Student: A lysine sits on a strand in the middle of this site, with nonpolar side chains nearby. The target is a phage head closure protein from Eubacteriales, and the binder is an antibody Fv, numbered sequentially along each chain.

Target: MWCDTLELGKLEIAVNDNGVEEETITTREVFCNEKSVTTNEYYQSSQNGNEIKIIFEVKQIDYEKEQFVLYENETYKIIRTYKTNSEDIELHCALKEGLA

Starting binder: VH: QVQLVQSGAEVKKPGSSVKVSCKASGYSFSYFDVHWVRQAPGQGLEWMGEIILFRGKIDYNQRFKGRVTITADESTSTAYMELSSLRSEDTAVYYCARKISDPFDEYDIWGQGTLVTVSS VL: DIVMTQTPLSLSVTPGQPASISCRSSQSVEDSQGDIGLHWYLQKPGQSPQLLIYEASNRASGVPDRFSGSGSGTDFTLKISRVEAEDVGVYYCMQSLQLPRTFGQGTKLEIK

This is the structural model for those sequences.
């Protein structure tokens, strides 16, 4: 109950099977606060509607400026962070929407 | 290799349009923003606009509103910038750049630049 | 628009000597969380710009530690502790706090 988890994903350069460098996402698992998992109702309160889909709260010491969150088989992009206090940080995340 | 490769130099007449392409390779194109920046000869850098592919949003510098159109084709990993009603002062090198990461707003990968010369 | 003003506009430095470039913004480029939307780029002769320093003080990957950035609010400084020949080019600051993104005029660094 007190402990949910997510994977923080960051871009790293790797060499593919053809010897060509490309960016890949590498992940590591961290704990998140259960209050940091929000529903679509939170997202719907945004003026722009689809800008923020979900917010996760993690410890600042666990956040190393990763760009992605993998959670419940979805890949989110971290578009804003917000330090709520001296120990915690919110990761404001979006899902891909593509071009109209 | 992670790169942005732009279309070649162009010579244009005043009043015409130019469309510059910017092809991405080596990274997940749809997850990042592409920004357009120009540089007139002997001058500094000027931000023209951005396409935020992940959120499907386009923003323009108000200075160019009505003359700049930014588009992208995700299937070819290519962004485009079209500047219409060209004037001699639009002579510049046009760059595309990738924003390095969210939540941070810096450009880590730049295209090689496209010289557009507007002359009669 | 946030106006970015660089000084000096031109700098001639003897190799091995320090260099300092100032960037002043017309209003604060810090957000309410204390994050700083101020970045430095170097454009070497005949090349595209390249990132040197992000968020005022963080060196980009591969940037030598002789480059350092500092400042807050509206006043920022890029320092090169010992200028080398490959440091020649034009240095730009840029603010990313609000649209439109805006650059300083540039500071041309030359070797004396």
């Amino acid at each position: 109950m007190w402990c949910d988890t997510l994977e923080l994903g960051k871009l790293e350069i790797a060499v593919n099977d053809n010897g060509v460098e490309e960016e890949t996402i590498t992940t590591r698992e961290v704990f998140c606060n259960e209050k940091s998992v929000t529903t679509n109702e939170y997202y719907q309160s945004s003026q722009n509607g689809n800008e923020i889909k979900i917010i996760f709260e993690v410890k600042q010491i666990d956040y190393e400026k990763e760009q992605f969150v993998l959670y419940e088989n979805e890949t989110y992009k971290i578009i804003r962070t917000y330090k709520t206090n001296s120990e915690d940080i919110e990761l404001h995340c979006a899902l891909k929407e593509g071009l109209a | 290799q992670v790169q942005l490769v732009q279309s070649g130099a162009e010579v244009k007449k005043p009043g015409s349009s130019v469309k510059v392409s910017c092809k991405a390779s080596g990274y997940s194109f749809s997850y990042f923003d592409v920004h357009w920046v120009r540089q007139a000869p002997g001058q500094g850098l000027e931000w023209m606009g951005e396409i935020i592919l992940f959120r499907g949003k386009i923003d323009y510098n108000q200075r160019f509103k009505g003359r700049v159109t930014i588009t992208a084709d995700e299937s070819t990993s290519t962004a485009y910038m079209e500047l219409s009603s060209l004037r001699s002062e639009d002579t510049a090198v046009y760059y595309c750049a990738r924003k390095i990461s969210d939540p941070f707003d810096e450009y880590d990968i730049w295209g090689q630049g496209t010289l557009v010369t507007v002359s009669s | 628009d946030i106006v970015m003003t660089q000084t000096p506009l031109s700098l001639s430095v003897t190799p091995g000597q320090p260099a300092s470039i100032s960037c002043r913004s017309s209003q604060s480029v810090e957000d309410s969380q204390g994050d700083i939307g101020l970045h430095w780029y170097l454009q070497k002769p005949g090349q595209s710009p390249q990132l040197l320093i992000y968020e005022a003080s963080n060196r980009a990957s591969g940037v030598p530690d002789r480059f350092s950035g500092s400042g807050s609010g509206t006043d920022f400084t890029l320092k090169i502790s010992r200028v080398e020949a490959e440091d020649v080019g034009v240095y730009y600051c840029m603010q990313s706090l609000q649209l439109p993104r805006t650059f300083g005029q540039g500071t041309k660094l030359e070797i004396k």

How do they meet?

Tutor: Every structure and binding outcome here is computed, and none is measured. That lysine, target Lys77, forms a salt bridge with heavy-chain Asp102 and lies against heavy-chain Phe54. Heavy-chain Tyr31 and Phe32 cover target Phe68, while heavy-chain Arg98 pairs with target Glu23. Each round tests a substitution on the parent, the best design so far.

Student: After heavy-chain arginine 55 to phenylalanine, does predicted binding go down?

Tutor: No, it stays level, and the parent stands. Arginine forms a salt bridge with target Glu51. The variant cannot be placed reliably, so what phenylalanine does instead is unknown.

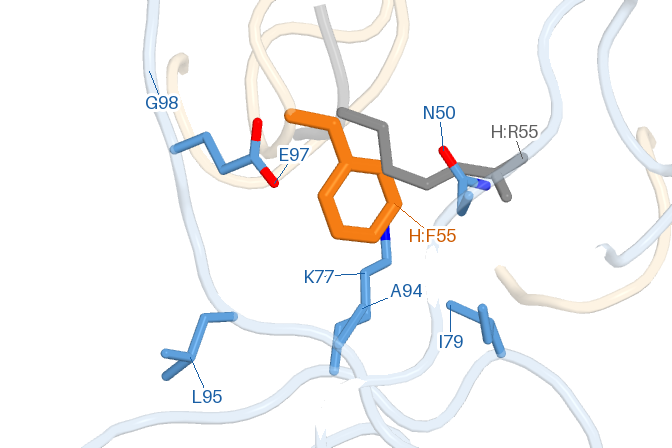
Heavy-chain arginine 55 (gray) to phenylalanine (orange), with target residues in blue, including Asn50, Lys77 and Ala94. Only one of the repeated predictions is pictured each time, with dashes for its possible hydrogen bonds; some don't hold up in repeat predictions, and the text doesn't count them.

Student: Is heavy-chain phenylalanine 54 to glycine tolerated without loss of affinity?

Tutor: No, predicted affinity is lost. The ring rests against target Lys77, Ala94, Leu95 and Lys96, and its backbone hydrogen-bonds to target Glu97. Glycine probably forfeits that packing, though the variant's pose is uncertain.

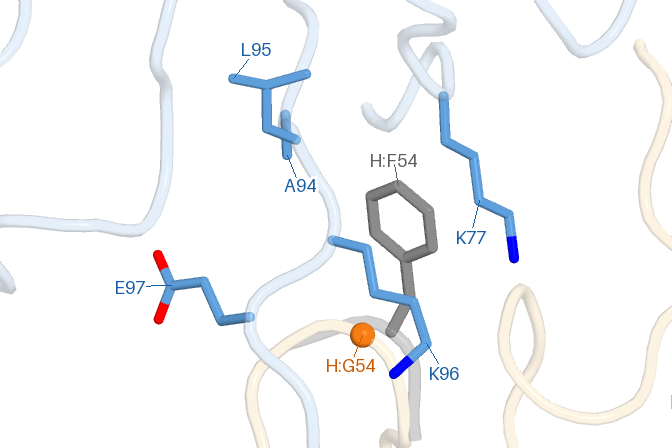
Heavy-chain phenylalanine 54 to glycine, overlaid on the parent's pose beside target Lys77, Leu95 and Lys96.

Student: Does heavy-chain glycine 26 to alanine leave affinity intact?

Tutor: Yes, modelled affinity is intact, with no gain to keep. A backbone hydrogen bond to target Glu23 fades to a faint contact, suggesting that this bond is dispensable.

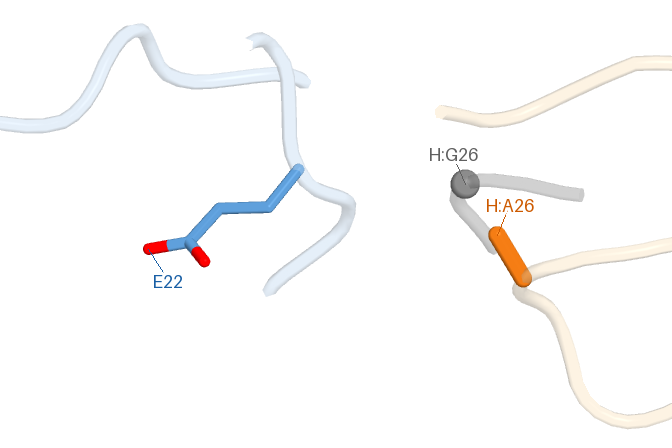
Heavy-chain glycine 26 to alanine, near target Glu22.

Student: After heavy-chain proline 103 to methionine, does computed binding weaken?

Tutor: No, it stays level, so proline remains. Proline touches target Arg80, whereas methionine spreads along target Ile78 through Thr81. Meanwhile, heavy-chain Arg55 trades its salt bridge with target Glu51 for a hydrogen bond to Asn50, so gains and losses may cancel.

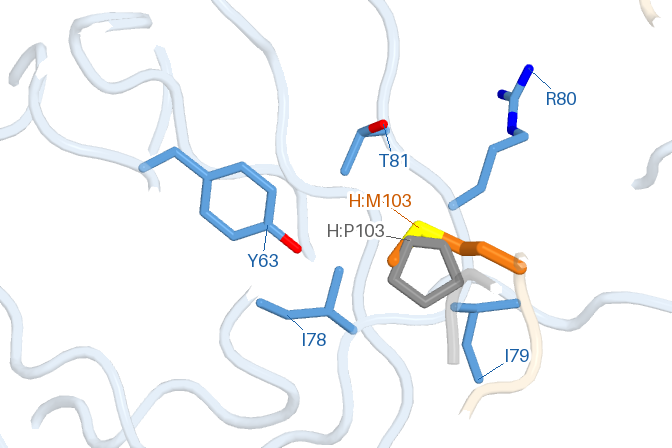
Heavy-chain proline 103 to methionine, beside target Ile78 through Thr81.

Student: Is light-chain glutamine 33 to tyrosine tolerated?

Tutor: Yes, and predicted affinity even improves, making this the parent. Glutamine touches target Tyr82 and hydrogen-bonds to the Lys83 backbone. Tyrosine lies against target Arg80, Tyr82 and His92 and hydrogen-bonds to Glu41. A broad ring with a polar tip seems to suit this mixed surface. Heavy-chain Tyr31 and Phe54 also gain packing.

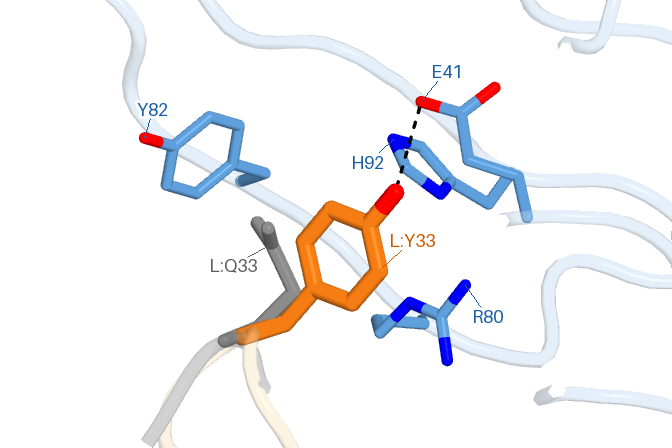
Light-chain glutamine 33 to tyrosine, with the old binder overlaid on the new pose, near target Glu41, Arg80, Tyr82 and His92.

Student: Does heavy-chain lysine 99 to isoleucine leave affinity unchanged?

Tutor: No, predicted affinity actually increases, and isoleucine is carried forward. Lysine only grazes target Asn50 and Lys77, and isoleucine makes no stable contact. Heavy-chain Tyr107 gains a hydrogen bond to target Glu23, while light-chain Asp31 and Asp35 let go of target Arg80. Removing a positive charge near target Lys77 may help, but the contacts do not settle it.

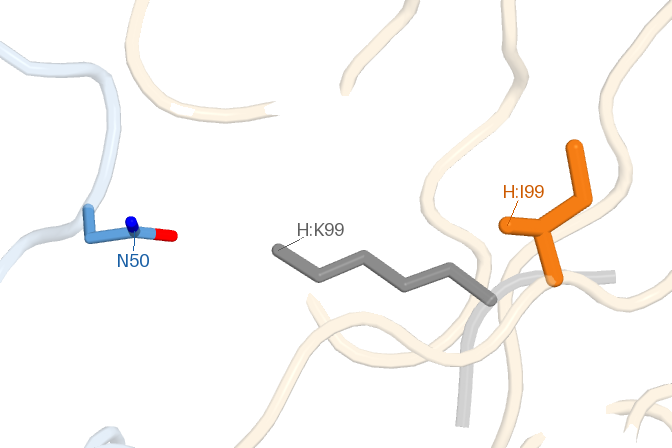
Heavy-chain lysine 99 to isoleucine, near target Asn50.

Student: After light-chain leucine 97 to phenylalanine, does modelled binding go down?

Tutor: No, it stays level, and the parent stands. Leucine has no lasting contact, and phenylalanine merely brushes target Gln47 and Asn48, apparently too lightly to matter.

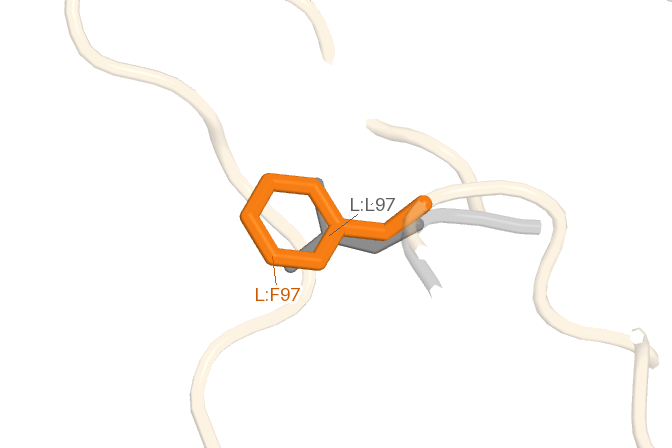
Light-chain leucine 97 to phenylalanine, with no target residue close enough to draw.

Student: Is heavy-chain serine 30 to histidine tolerated?

Tutor: No, computed affinity falls. Histidine presses against target Lys96, which serine hardly reaches. However, heavy-chain Leu53 loses target Leu99, and heavy-chain Phe54 loses target Phe68 and Thr75 while gaining Ala94. The added bulk may unsettle that neighboring loop.

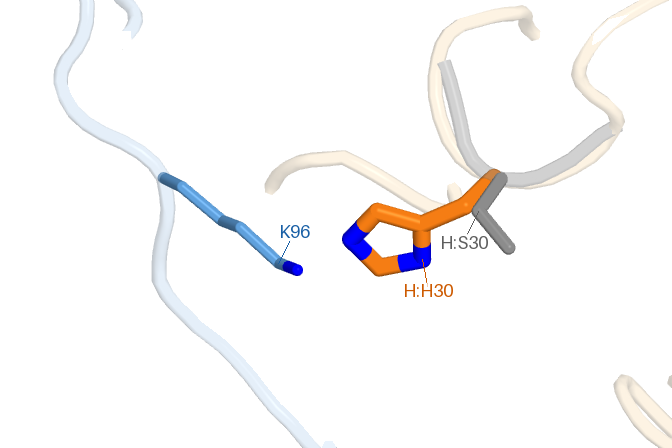
Heavy-chain serine 30 to histidine, beside target Lys96.

Student: Does reverting light-chain tyrosine 33 to glutamine leave affinity intact?

Tutor: No, predicted affinity drops, so tyrosine stays. Glutamine keeps target Tyr82 but gives up Arg80, His92 and the hydrogen bond to Glu41, which supports the value of tyrosine's wider coverage.

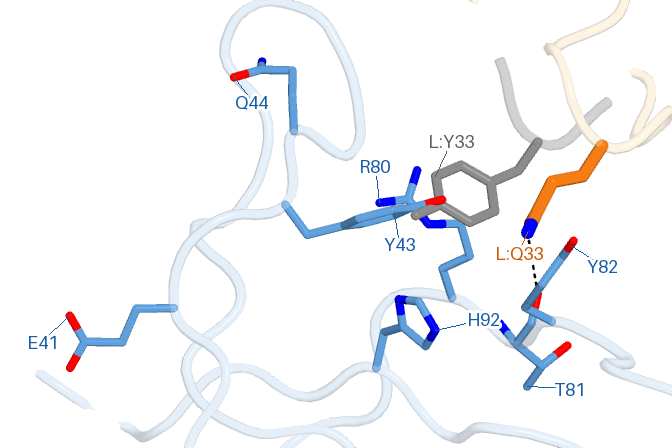
Light-chain tyrosine 33 to glutamine, near target Glu41, Arg80, Tyr82 and His92.

Student: After heavy-chain tyrosine 107 to asparagine, does expected binding weaken?

Tutor: No, it holds level, and the parent is unchanged. Asparagine loses the hydrogen bond to target Glu23 and finds no steady replacement, so that bond seems to contribute little.

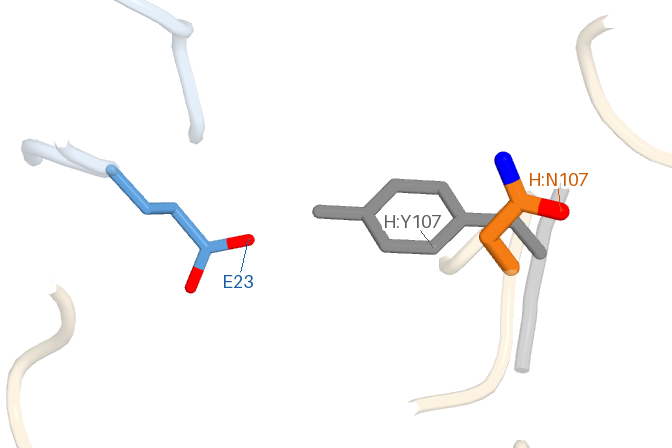
Heavy-chain tyrosine 107 to asparagine, near target Glu23.

Student: Is heavy-chain arginine 55 to tyrosine tolerated?

Tutor: Yes, and predicted affinity improves greatly, giving a new parent. Arginine has salt bridges to target Glu51 and Glu97 and a hydrogen bond to the Leu95 backbone. Tyrosine instead settles against target Asn50 and Ala94. The pose shifts, with light-chain Asp31 gaining target Ser45 and light-chain Tyr33 leaving target His92. The ring may permit a better overall fit. Phenylalanine brings no gain in the starting design, so the hydroxyl or the intervening substitutions may also matter.

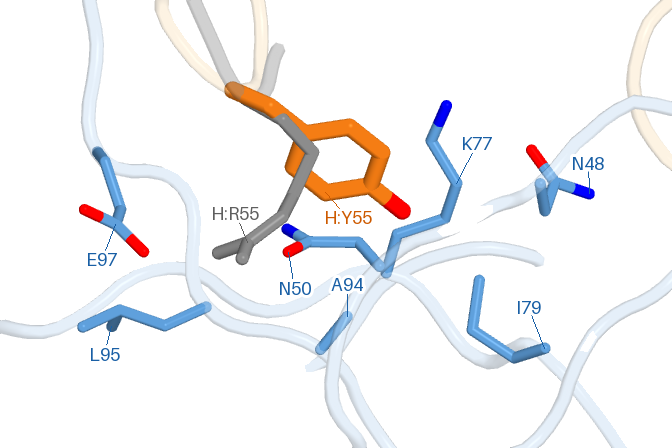
Heavy-chain arginine 55 to tyrosine, near target Asn50, Ala94, Leu95 and Glu97.

Student: Does heavy-chain tyrosine 55 to leucine leave affinity intact?

Tutor: No, modelled affinity drops sharply. Leucine only skims target Asn50, Ala94 and their neighbors, where tyrosine sits closely. A nonpolar side chain alone is apparently insufficient.

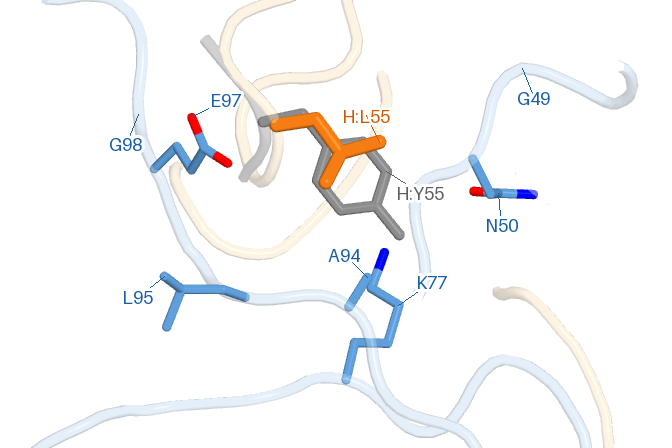
Heavy-chain tyrosine 55 to leucine, near target Gly49, Asn50 and Ala94.

Student: After heavy-chain tyrosine 107 to glutamate, does predicted binding go down?

Tutor: Yes, a long way. Glutamate loses the bond to target Glu23 and has no stable contact. Asparagine loses that bond harmlessly in an earlier parent, so the likelier cause is repulsion between the two glutamates.

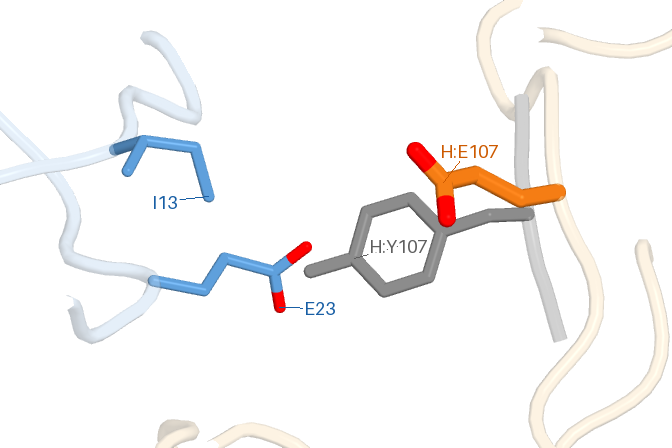
Heavy-chain tyrosine 107 to glutamate, near target Ile13 and Glu23.

Student: Is light-chain tyrosine 33 to aspartate tolerated?

Tutor: No, much of the predicted affinity is lost. In this parent, tyrosine rests on target Tyr43, Gln44 and Arg80. Aspartate forms a salt bridge with that arginine, which seemingly cannot replace the ring's packing.

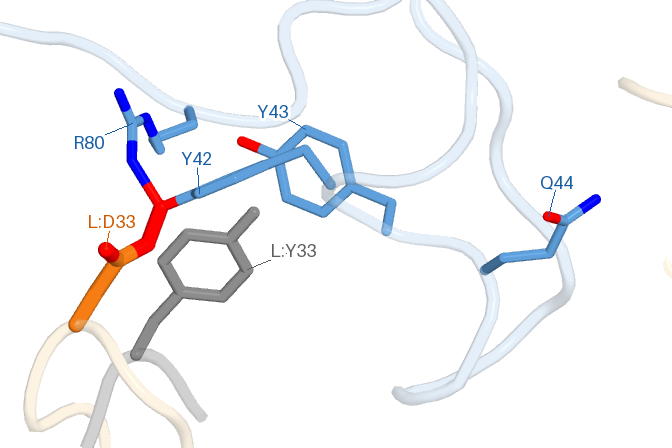
Light-chain tyrosine 33 to aspartate, near target Tyr43, Gln44 and Arg80.

Student: Does heavy-chain phenylalanine 54 to glutamine leave affinity intact?

Tutor: No, computed affinity drops steeply. The ring now nestles among target Phe68, Thr75, Tyr76, Lys77, Leu95 and Lys96. The variant has no dependable pose, but the losses with both glycine and glutamine suggest that this hollow favors a large nonpolar group, which can pack even against lysine's hydrocarbon stem.

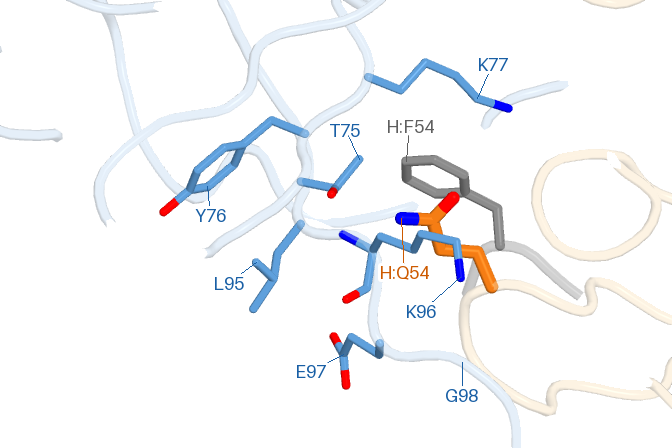
Heavy-chain phenylalanine 54 to glutamine, overlaid on the parent's pose beside target Thr75, Lys77 and Lys96.

Student: After heavy-chain tyrosine 55 to valine, does predicted binding weaken?

Tutor: Yes, it goes down. Like leucine, valine scarcely reaches target Asn50 and Ala94. New contacts may soften the loss: heavy-chain Phe104 engages target Gln67 and Thr81, and light-chain Tyr33 meets target Tyr82.

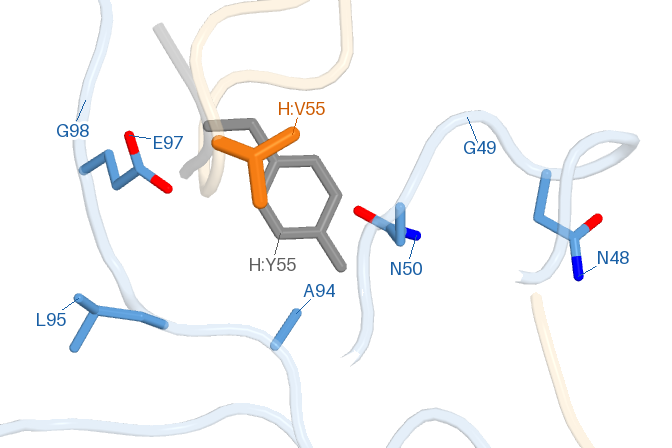
Heavy-chain tyrosine 55 to valine, near target Gly49, Asn50 and Ala94.

Student: Is heavy-chain serine 28 to tyrosine tolerated?

Tutor: Yes, with predicted affinity about unchanged, so serine stays. Tyrosine leans on target Ile25, which serine only grazes. Light-chain Asp31 loses target Ser45, as it does in several damaging rounds, so that loss alone probably does not explain them.

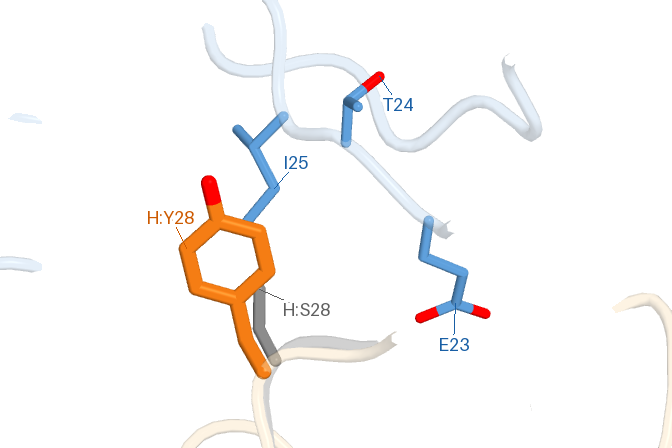
Heavy-chain serine 28 to tyrosine, near target Glu23, Thr24 and Ile25.

Student: Which design comes out best?

Tutor: The one combining light-chain glutamine 33 to tyrosine, heavy-chain lysine 99 to isoleucine and heavy-chain arginine 55 to tyrosine. It is predicted to bind far better than the start, with a confidently modelled interface.

Final binder: VH: QVQLVQSGAEVKKPGSSVKVSCKASGYSFSYFDVHWVRQAPGQGLEWMGEIILFYGKIDYNQRFKGRVTITADESTSTAYMELSSLRSEDTAVYYCARIISDPFDEYDIWGQGTLVTVSS VL: DIVMTQTPLSLSVTPGQPASISCRSSQSVEDSYGDIGLHWYLQKPGQSPQLLIYEASNRASGVPDRFSGSGSGTDFTLKISRVEAEDVGVYYCMQSLQLPRTFGQGTKLEIK

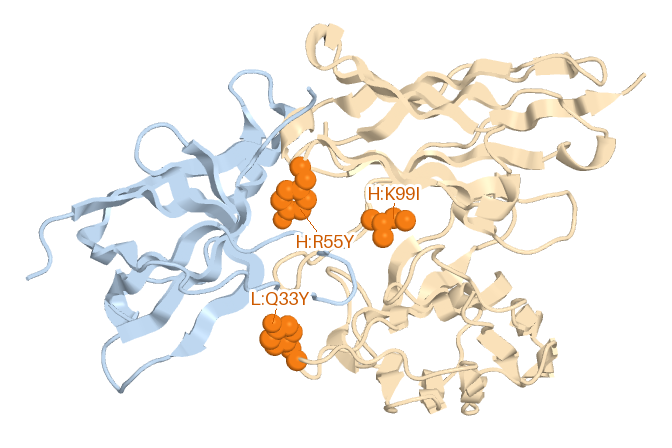
The final complex, with the target pale blue, the binder pale orange and the substituted side chains as orange spheres.

Student: What does this target want from a binder?

Tutor: The predictions favor aromatic packing: heavy-chain Phe54 in the hollow by target Lys77 and Lys96, heavy-chain Tyr55 against target Asn50 and Ala94, and light-chain Tyr33 against target Tyr43, Gln44 and Arg80. They also prefer isoleucine to lysine at heavy-chain 99. Heavy-chain Tyr31 and Phe32 still cover target Phe68, and heavy-chain Arg98 and Asp102 still pair with target Glu23 and Lys77, though no round tests those positions.

The predictions disfavor glycine or glutamine at heavy-chain 54, branched aliphatic side chains at heavy-chain 55, smaller polar ones at light-chain 33, histidine at heavy-chain 30 and a negative charge at heavy-chain 107. At heavy-chain 55 and light-chain 33, they favor a well-seated tyrosine even over a salt bridge.